User: The target is an acetyltransferase. What is its binding site like?

Target sequence: MSKRQRTALVPATCSRRSARTQQTKTATTSRRHGPIAIRAARATDGSIIARFNREMALETEGRRLGPQRVRRGVKALLADAAKGTYYVAESGGEVIGQLLITYEWSDWRNGNFWWIQSVFVAPDWRGRGVFKVLHAHVERLAQKRKDVCGVRLYVDAHNTKAKEVYARLGLRATHYELWETDFVLGR

Starting minibinder: VLVNVDELPEEAQRLFDRMQELVEELQRLNKILDGIERALDYVEKKTGDKEIERRLEGLDDEVFDVYMAVIKAYKEASRRFLEVIA

Co-folded model of the target and the binder:
């Protein structure tokens, strides 16, 4: 590590003095936080995807996923397009974020809903627009397809900040509640 | 917004440096996990030896616990950093 970048990205509300004194438009390219590219996942991404899923479950639900079950579940999905498609965000050859698209047939609409699931962004990449780029990519793909009737996601009922983000992206709350019996993780 | 870390209080500068060190540790741990997972793939495809698979899965899990501890330390340092500069 030769010379480290000595600038930090902070919310404007956290840095009143810094916001007043720091108005440079000079982009200092950091190899750590370079350009973001989105692509469909490959089989070789299976380990980082499984790792992100384990991290996400611990972070959001306090749930420790069995490493073998998760690894095999991700591998099975990557080998079978009918199960879904992972999309990854990549920067400098490193996968730094992901989401999963799964499918639900709607007989009413004669088309598939695309479900956005397993959203994760590496902690040091948060607040840098990674999810927005991932979402824009899959939204574009969905809107181009005649067989896609919409996009859905779940959001925690108490997560008002996420709901505001989703509303700005064109999603609307429905009047339905999700009910389930979980035969694997709910025990 | 971007800020010059050198112009922040000394505690914020130390927290920023700790955050960068923790990211480097995560990168090293990711390489170790990648190596274990490549070994798992090899054993699964070439031998099918379930005992070796279980031992490698156990090692992966132990290294993953260290990885998650580093994540927790990163998040705490990040939280403290934002508090100091608020």
């Amino acid at each position: 590590m030769s010379k480290r970048q000595r600038t930090a990205l902070v919310p404007a509300t956290c840095s009143r003095r810094s916001a007043r004194t720091q108005q440079t438009k000079t982009a200092t390219t950091s190899r750590r936080h370079g350009p973001i590219a989105i692509r469909a996942a490959r089989a070789t991404d299976g380990s980082i995807i499984a790792r992100f899923n384990r991290e996400m479950a611990l972070e959001t639900e306090g749930r420790r996923l069995g490493p073998q079950r998760v690894r095999r579940g991700v591998k099975a999905l990557l080998a079978d397009a009918a199960k879904g498609t992972y999309y990854v965000a990549e920067s400098g050859g490193e996968v730094i974020g992901q989401l999963l698209i799964t499918y639900e047939w709607s007989d009413w609409r004669n088309g598939n809903f695309w479900w956005i699931q397993s959203v994760f962004v590496a902690p040091d990449w948060r607040g840098r627009g990674v999810f927005k780029v991932l979402h824009a990519h899959v939204e574009r793909l969905a809107q181009k397809r005649k067989d896609v009737c919409g996009v859905r996601l779940y959001v925690d009922a108490h997560n008002t900040k996420a709901k505001e983000v989703y509303a700005r992206l064109g999603l609307r709350a429905t009047h339905y509640e999700l009910w389930e019996t979980d035969f694997v993780l709910g025990r | 917004v971007l800020v010059n870390v050198d112009e922040l209080p000394e505690e914020a500068q130390r927290l920023f440096d700790r955050m960068q060190e923790l990211v480097e540790e995560l990168q090293r741990l990711n390489k170790i996990l990648d190596g274990i997972e490549r070994a798992l793939d090899y054993v699964e495809k070439k031998t099918g030896d379930k005992e070796i698979e279980r031992r490698l899965e156990g090692l992966d899990d132990e290294v993953f616990d260290v990885y998650m501890a580093v994540i927790k330390a990163y998040k705490e340092a990040s939280r403290r950093f934002l508090e100091v500069i608020a």

Expert: The site is rich in arginine. It spans a strand around target Ala8, helices bearing Arg51, Glu55, Leu58 and Arg71, and a patch around Glu94 and Asp124. The binder meets it with a short strand and two helices. All structures and binding changes here come from a model's assessment of each interface, not from measurement.

User: What do the binder mutations Glu37Asp and Glu57Tyr do?

Expert: They are predicted to strengthen binding greatly and give the new running best. The shorter Asp37 trades a salt bridge with target Arg51 for one with Arg71. Glu57 touched target Gln68, whereas Tyr57 lies against Pro67, Gln68 and Arg71 and hydrogen-bonds to the last. Both suit an arginine, but their contributions cannot be separated.

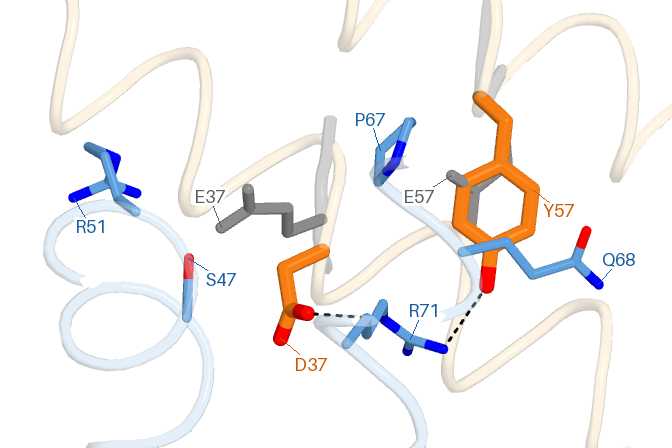
Glu57Tyr and Glu37Asp, with old side chains gray, new ones orange, and target Ser47, Arg51, Pro67, Gln68 and Arg71 blue. In every panel, a dashed line is a polar contact in that particular model; the text counts only contacts that most of the models share.

User: What about Ala86His?

Expert: It is predicted to be neutral and is not kept. At the binder's tail, alanine only grazes the target. Histidine rests on target Cys14 and makes a backbone hydrogen bond with Arg17, apparently to little effect.

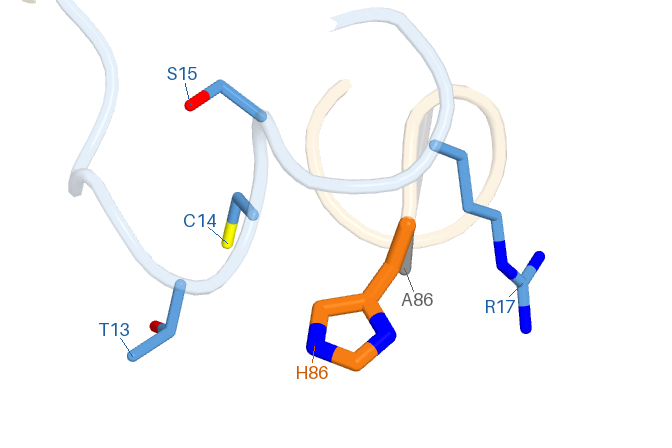
Ala86His beside target Thr13, Cys14, Ser15 and Arg17.

User: And Leu40Glu with Tyr67Trp?

Expert: That pair ranks far worse and is dropped. Leu40 in the first helix leaned on target Arg71, while Tyr67 in the second touched target Arg51 and hydrogen-bonded to Glu55. The variant cannot be placed reliably, so lost packing or excess bulk is only a guess.

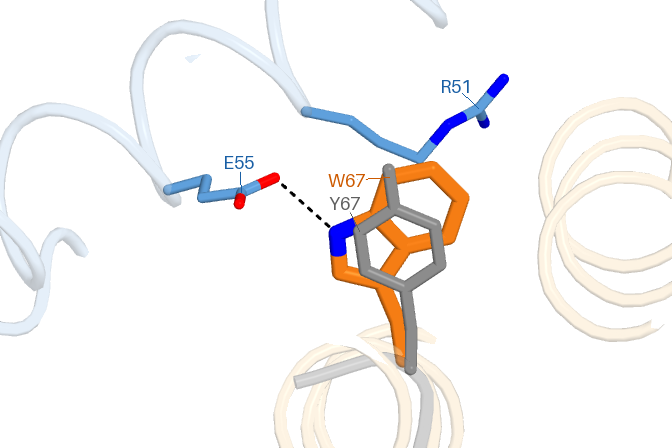
Tyr67Trp with target Arg51 and Glu55.

User: How does Val1Ala fare?

Expert: It ranks about the same, so valine stays. Alanine loses a contact with target Ala12 but retains the strand's backbone hydrogen bond to target Val10, which needs no particular side chain.

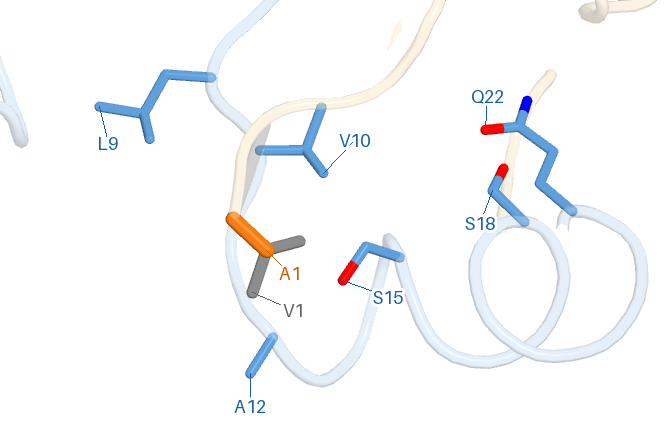
Val1Ala near target Leu9, Val10 and Ala12.

User: What happens with Gln20Glu, Tyr67Arg and Tyr74Trp?

Expert: This step is predicted to improve binding, and all three carry forward. Hydrogen bonds become salt bridges, from Glu20 to target Arg32 and from Arg67 to target Glu55, although Arg67 sits near the target's positive Arg51. Trp74 covers target Pro123 and Asp124 as tyrosine did. Charge pairing may explain the gain, but no mutation is isolated.

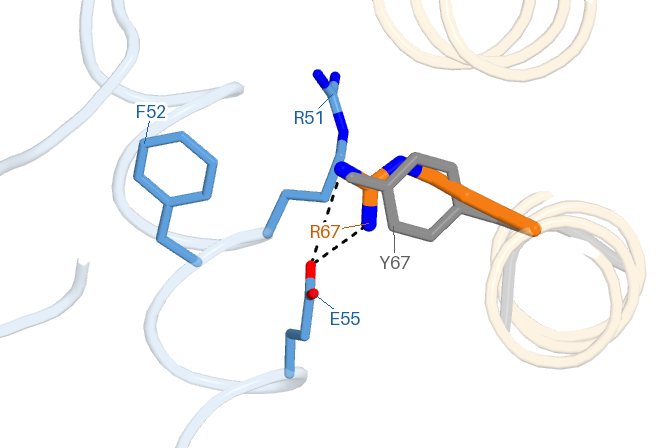
Tyr67Arg with target Arg51, Phe52 and Glu55.

User: And Ile71Tyr plus Ala86Ser?

Expert: They are predicted to destabilize the complex severely and are discarded. Ile71 rested on target Glu55; tyrosine instead reaches Glu59, Pro123 and Arg126, while binder Lys75 leaves Pro123 and binder Asn30 loses its hydrogen bond to target Arg51. Position 86 hardly touches the target either way. The larger ring may disturb its neighbors despite adding contacts.

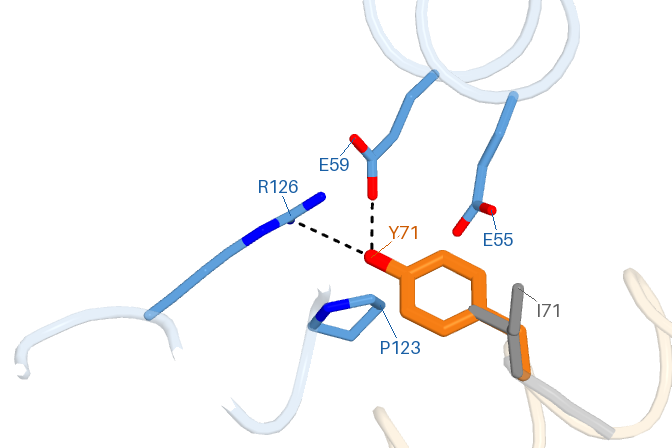
Ile71Tyr among target Glu55, Glu59, Pro123 and Arg126.

User: What of Asn4Ser, Asp37Glu and Arg67Asp?

Expert: The set ranks far worse, so the running best stands. Asn4 had a backbone hydrogen bond with target Thr24, and Asp37 and Arg67 paired with target Arg71 and Glu55. No dependable structure emerges, though an acid at 67 could plausibly repel Glu55.

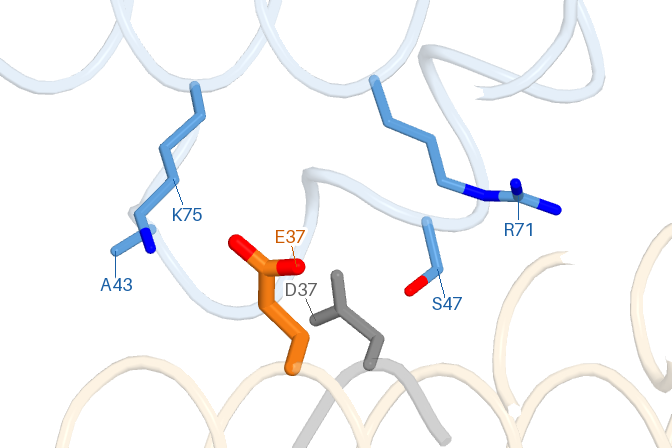
Asp37Glu near target Ala43, Ser47, Arg71 and Lys75.

User: How about Val3Ile with Ser78Lys?

Expert: The predicted effect is neutral, and neither is kept. Isoleucine preserves valine's backbone pairing with target Ala8 and its packing against Ala8 and Val10. Position 78 has no consistent partner before or after.

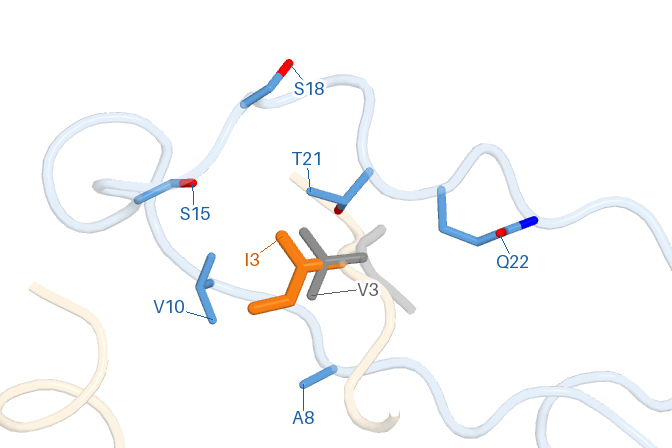
Val3Ile beside target Ala8 and Val10.

User: And Gln13Asp with Met68His?

Expert: These are predicted to weaken binding and are set aside. Asp13 loses glutamine's hydrogen bond to target Arg6. His68 still touches target Glu55 and Leu58, adding a hydrogen bond to Glu55, but the binder shifts, losing packing on target Thr7 and the bridge from Glu20 to target Arg32. Either mutation could be responsible.

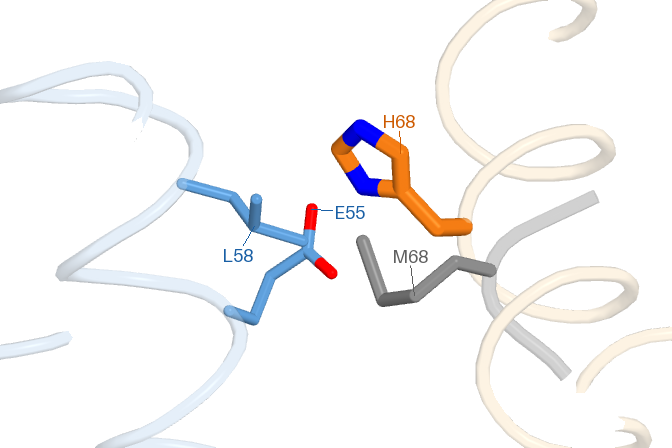
Met68His with target Glu55 and Leu58.

User: What does Gln27Arg do?

Expert: It leaves the ranking essentially unchanged and is not adopted. Glutamine only brushed target Arg32 and Glu94. Arginine forms a salt bridge with Glu94 but also approaches Arg32, so attraction and repulsion may cancel.

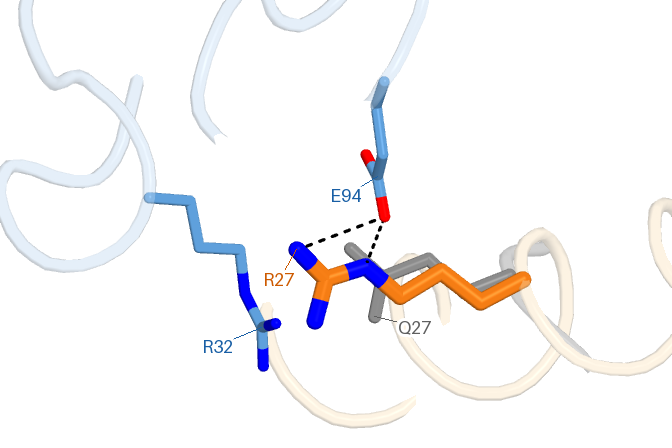
Gln27Arg with target Arg32 and Glu94.

User: What about Val1Gln and Met68Asn?

Expert: The pair is predicted to be deleterious and is dropped. Gln1 keeps the backbone bond to target Val10 but loses contact with Gln23. Asn68 scarcely reaches target Leu58, and binder Phe64 loses that residue too. A short polar side chain probably cannot replace methionine's packing.

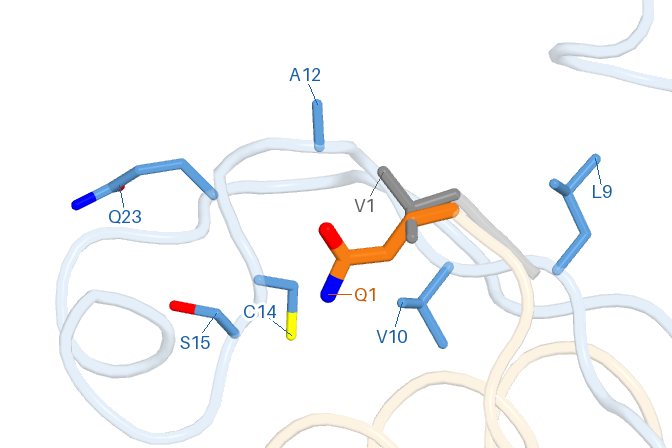
Val1Gln near target Val10, Ala12 and Gln23.

User: And Leu8Tyr, Asp34Tyr and Asp65Arg?

Expert: They rank worse, and none is retained. Unlike leucine, Tyr8 hydrogen-bonds to target Ser15 and Ser18. However, Tyr34 gives up aspartate's bonds to target Ser47 and Arg51, and Arg65 puts a like charge beside target Arg64 where a salt bridge was. The lost charge pairs likely outweigh the additions.

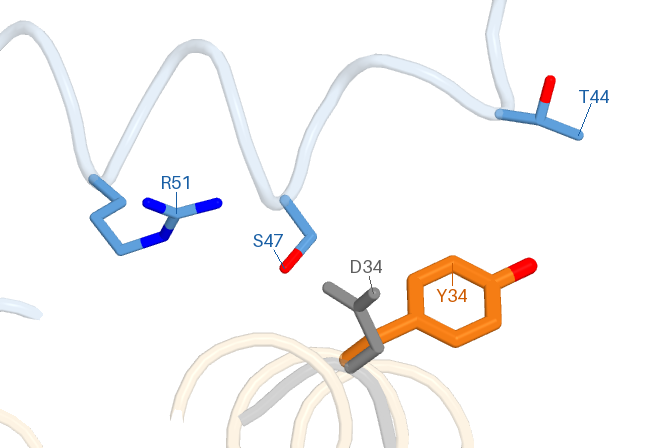
Asp34Tyr beside target Thr44, Ser47 and Arg51.

User: How do Leu2Ile, Asp34Glu and Met68Ala fare?

Expert: This step is predicted to impair binding and is not carried forward. Position 2 moves from target Leu9 to Thr7. Glu34 keeps its charge yet loses the bridge to target Arg51, suggesting that length matters. Ala68 forfeits most of methionine's packing, and binder Phe64 loses target Arg51 and Leu58. The blame may be shared.

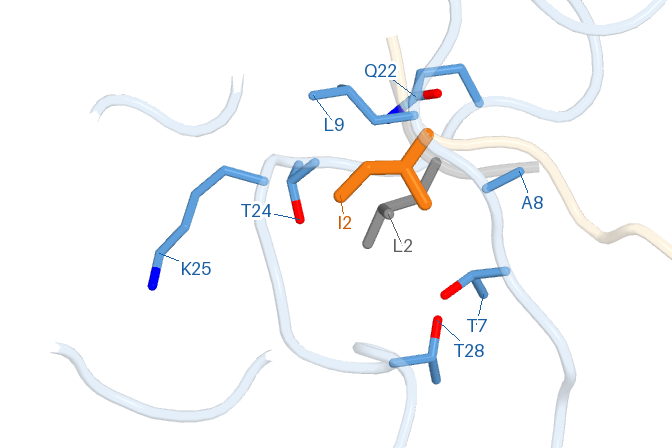
Leu2Ile near target Thr7, Ala8 and Leu9.

User: And Asp61Glu?

Expert: It ranks level with the running best, which keeps aspartate. Glutamate stays against target Pro67 but loses salt bridges to Arg54 and Arg64, so those particular bridges seem dispensable.

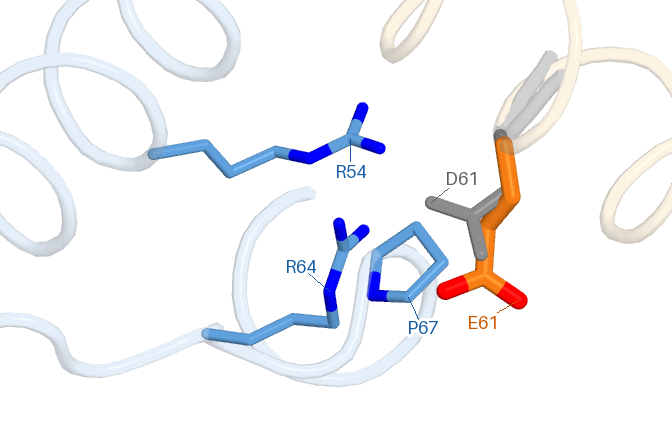
Asp61Glu with target Arg54, Arg64 and Pro67.

User: What comes of Gln27Trp, Asp37Lys and Met68Tyr?

Expert: Binding is predicted to weaken sharply, and all are discarded. Gln27 made little contact, but Asp37 paired with target Arg71 and Met68 lay against target Glu55 and Leu58. Lysine might repel Arg71 and the rings might crowd the interface, but there is no trustworthy pose to confirm either.

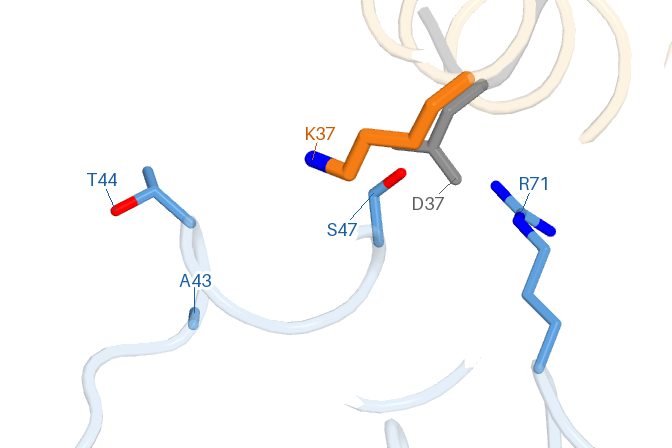
Asp37Lys near target Ala43, Thr44, Ser47 and Arg71.

User: What about reverting with Trp74Tyr?

Expert: That is predicted to be neutral, and tryptophan stays. Either ring covers target Pro123 and Asp124, which suggests that Trp74 contributed little to the earlier three-mutation gain.

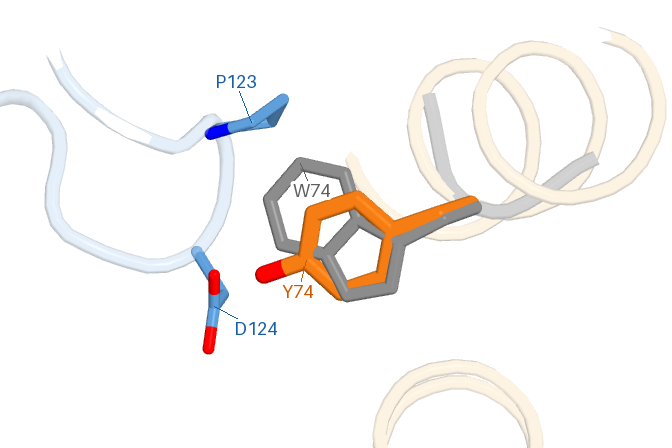
Trp74Tyr with target Pro123 and Asp124.

User: And Leu26Arg?

Expert: It is predicted to stabilize the complex and joins the running best. Leucine, in the first helix, had no lasting target contact, whereas arginine forms salt bridges with target Glu94 and Asp124. Nearby, binder Glu24 gains a bridge to target Arg32. A long, positive side chain appears well matched to this acidic patch.

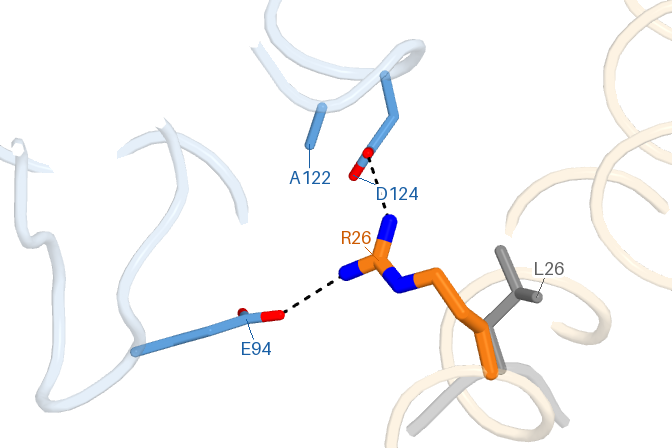
Leu26Arg with target Glu94, Ala122 and Asp124.

User: What do Gln27Arg, Arg67Tyr and Trp74Tyr do?

Expert: Together they rank about the same and are not kept. Arg27 turns a hydrogen bond with target Glu94 into a salt bridge, Tyr67 does the reverse at target Glu55, and Tyr74 packs as tryptophan did. Binder Glu24 loses its bridge to target Arg32. These changes may offset one another, or each may be small.

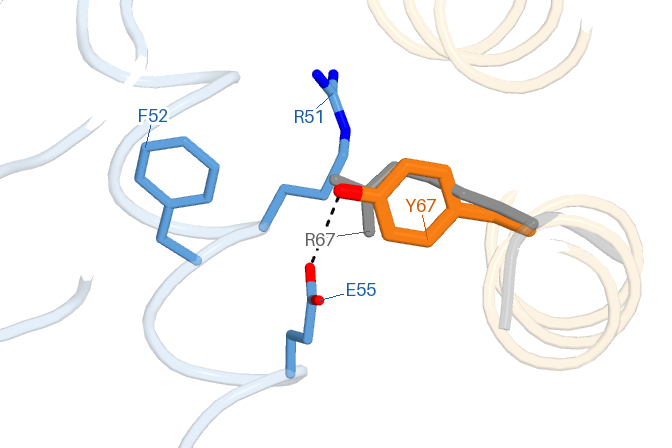
Arg67Tyr with target Arg51, Phe52 and Glu55.

User: Which design is best overall, and what does this target want?

Expert: The best carries Gln20Glu, Leu26Arg, Glu37Asp, Glu57Tyr, Tyr67Arg and Tyr74Trp. It ranks far better than the start, with a confidently predicted interface.

Final sequence: VLVNVDELPEEAQRLFDRMEELVEERQRLNKILDGIDRALDYVEKKTGDKEIERRLYGLDDEVFDVRMAVIKAWKEASRRFLEVIA

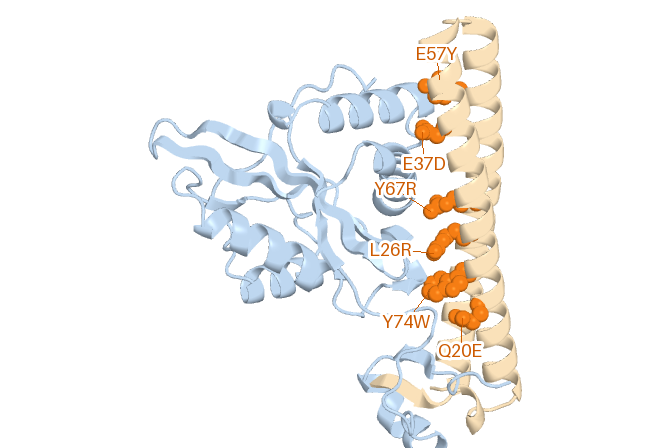
The final complex, with the target pale blue, the binder pale orange and side chains that differ from the start as orange spheres.

The predictions favor acidic binder residues facing the target's arginines: Glu20 at Arg32, Asp34 at Arg51, Asp37 at Arg71 and Asp65 at Arg64. Where the target turns acidic, at Glu94 and Asp124, they favor Arg26, the only gain traced to a single mutation.

For packing, they favor Tyr57 against target Pro67 and Arg71, Phe64 and Met68 against target Leu58, and Ile71 against target Glu55. Position 74 takes tyrosine or tryptophan, and position 67 appears to accept arginine or tyrosine, both able to bond to Glu55. The binder's opening strand pairs through its backbone with target Ala8 and Val10 and tolerates conservative changes at positions 1 and 3.

The predictions argue against reversing the charge at 37, 65 or 67, replacing Asp34 or Met68, and placing tryptophan at 67 or tyrosine at 71, although each of these cautions rests on mutations made in combination.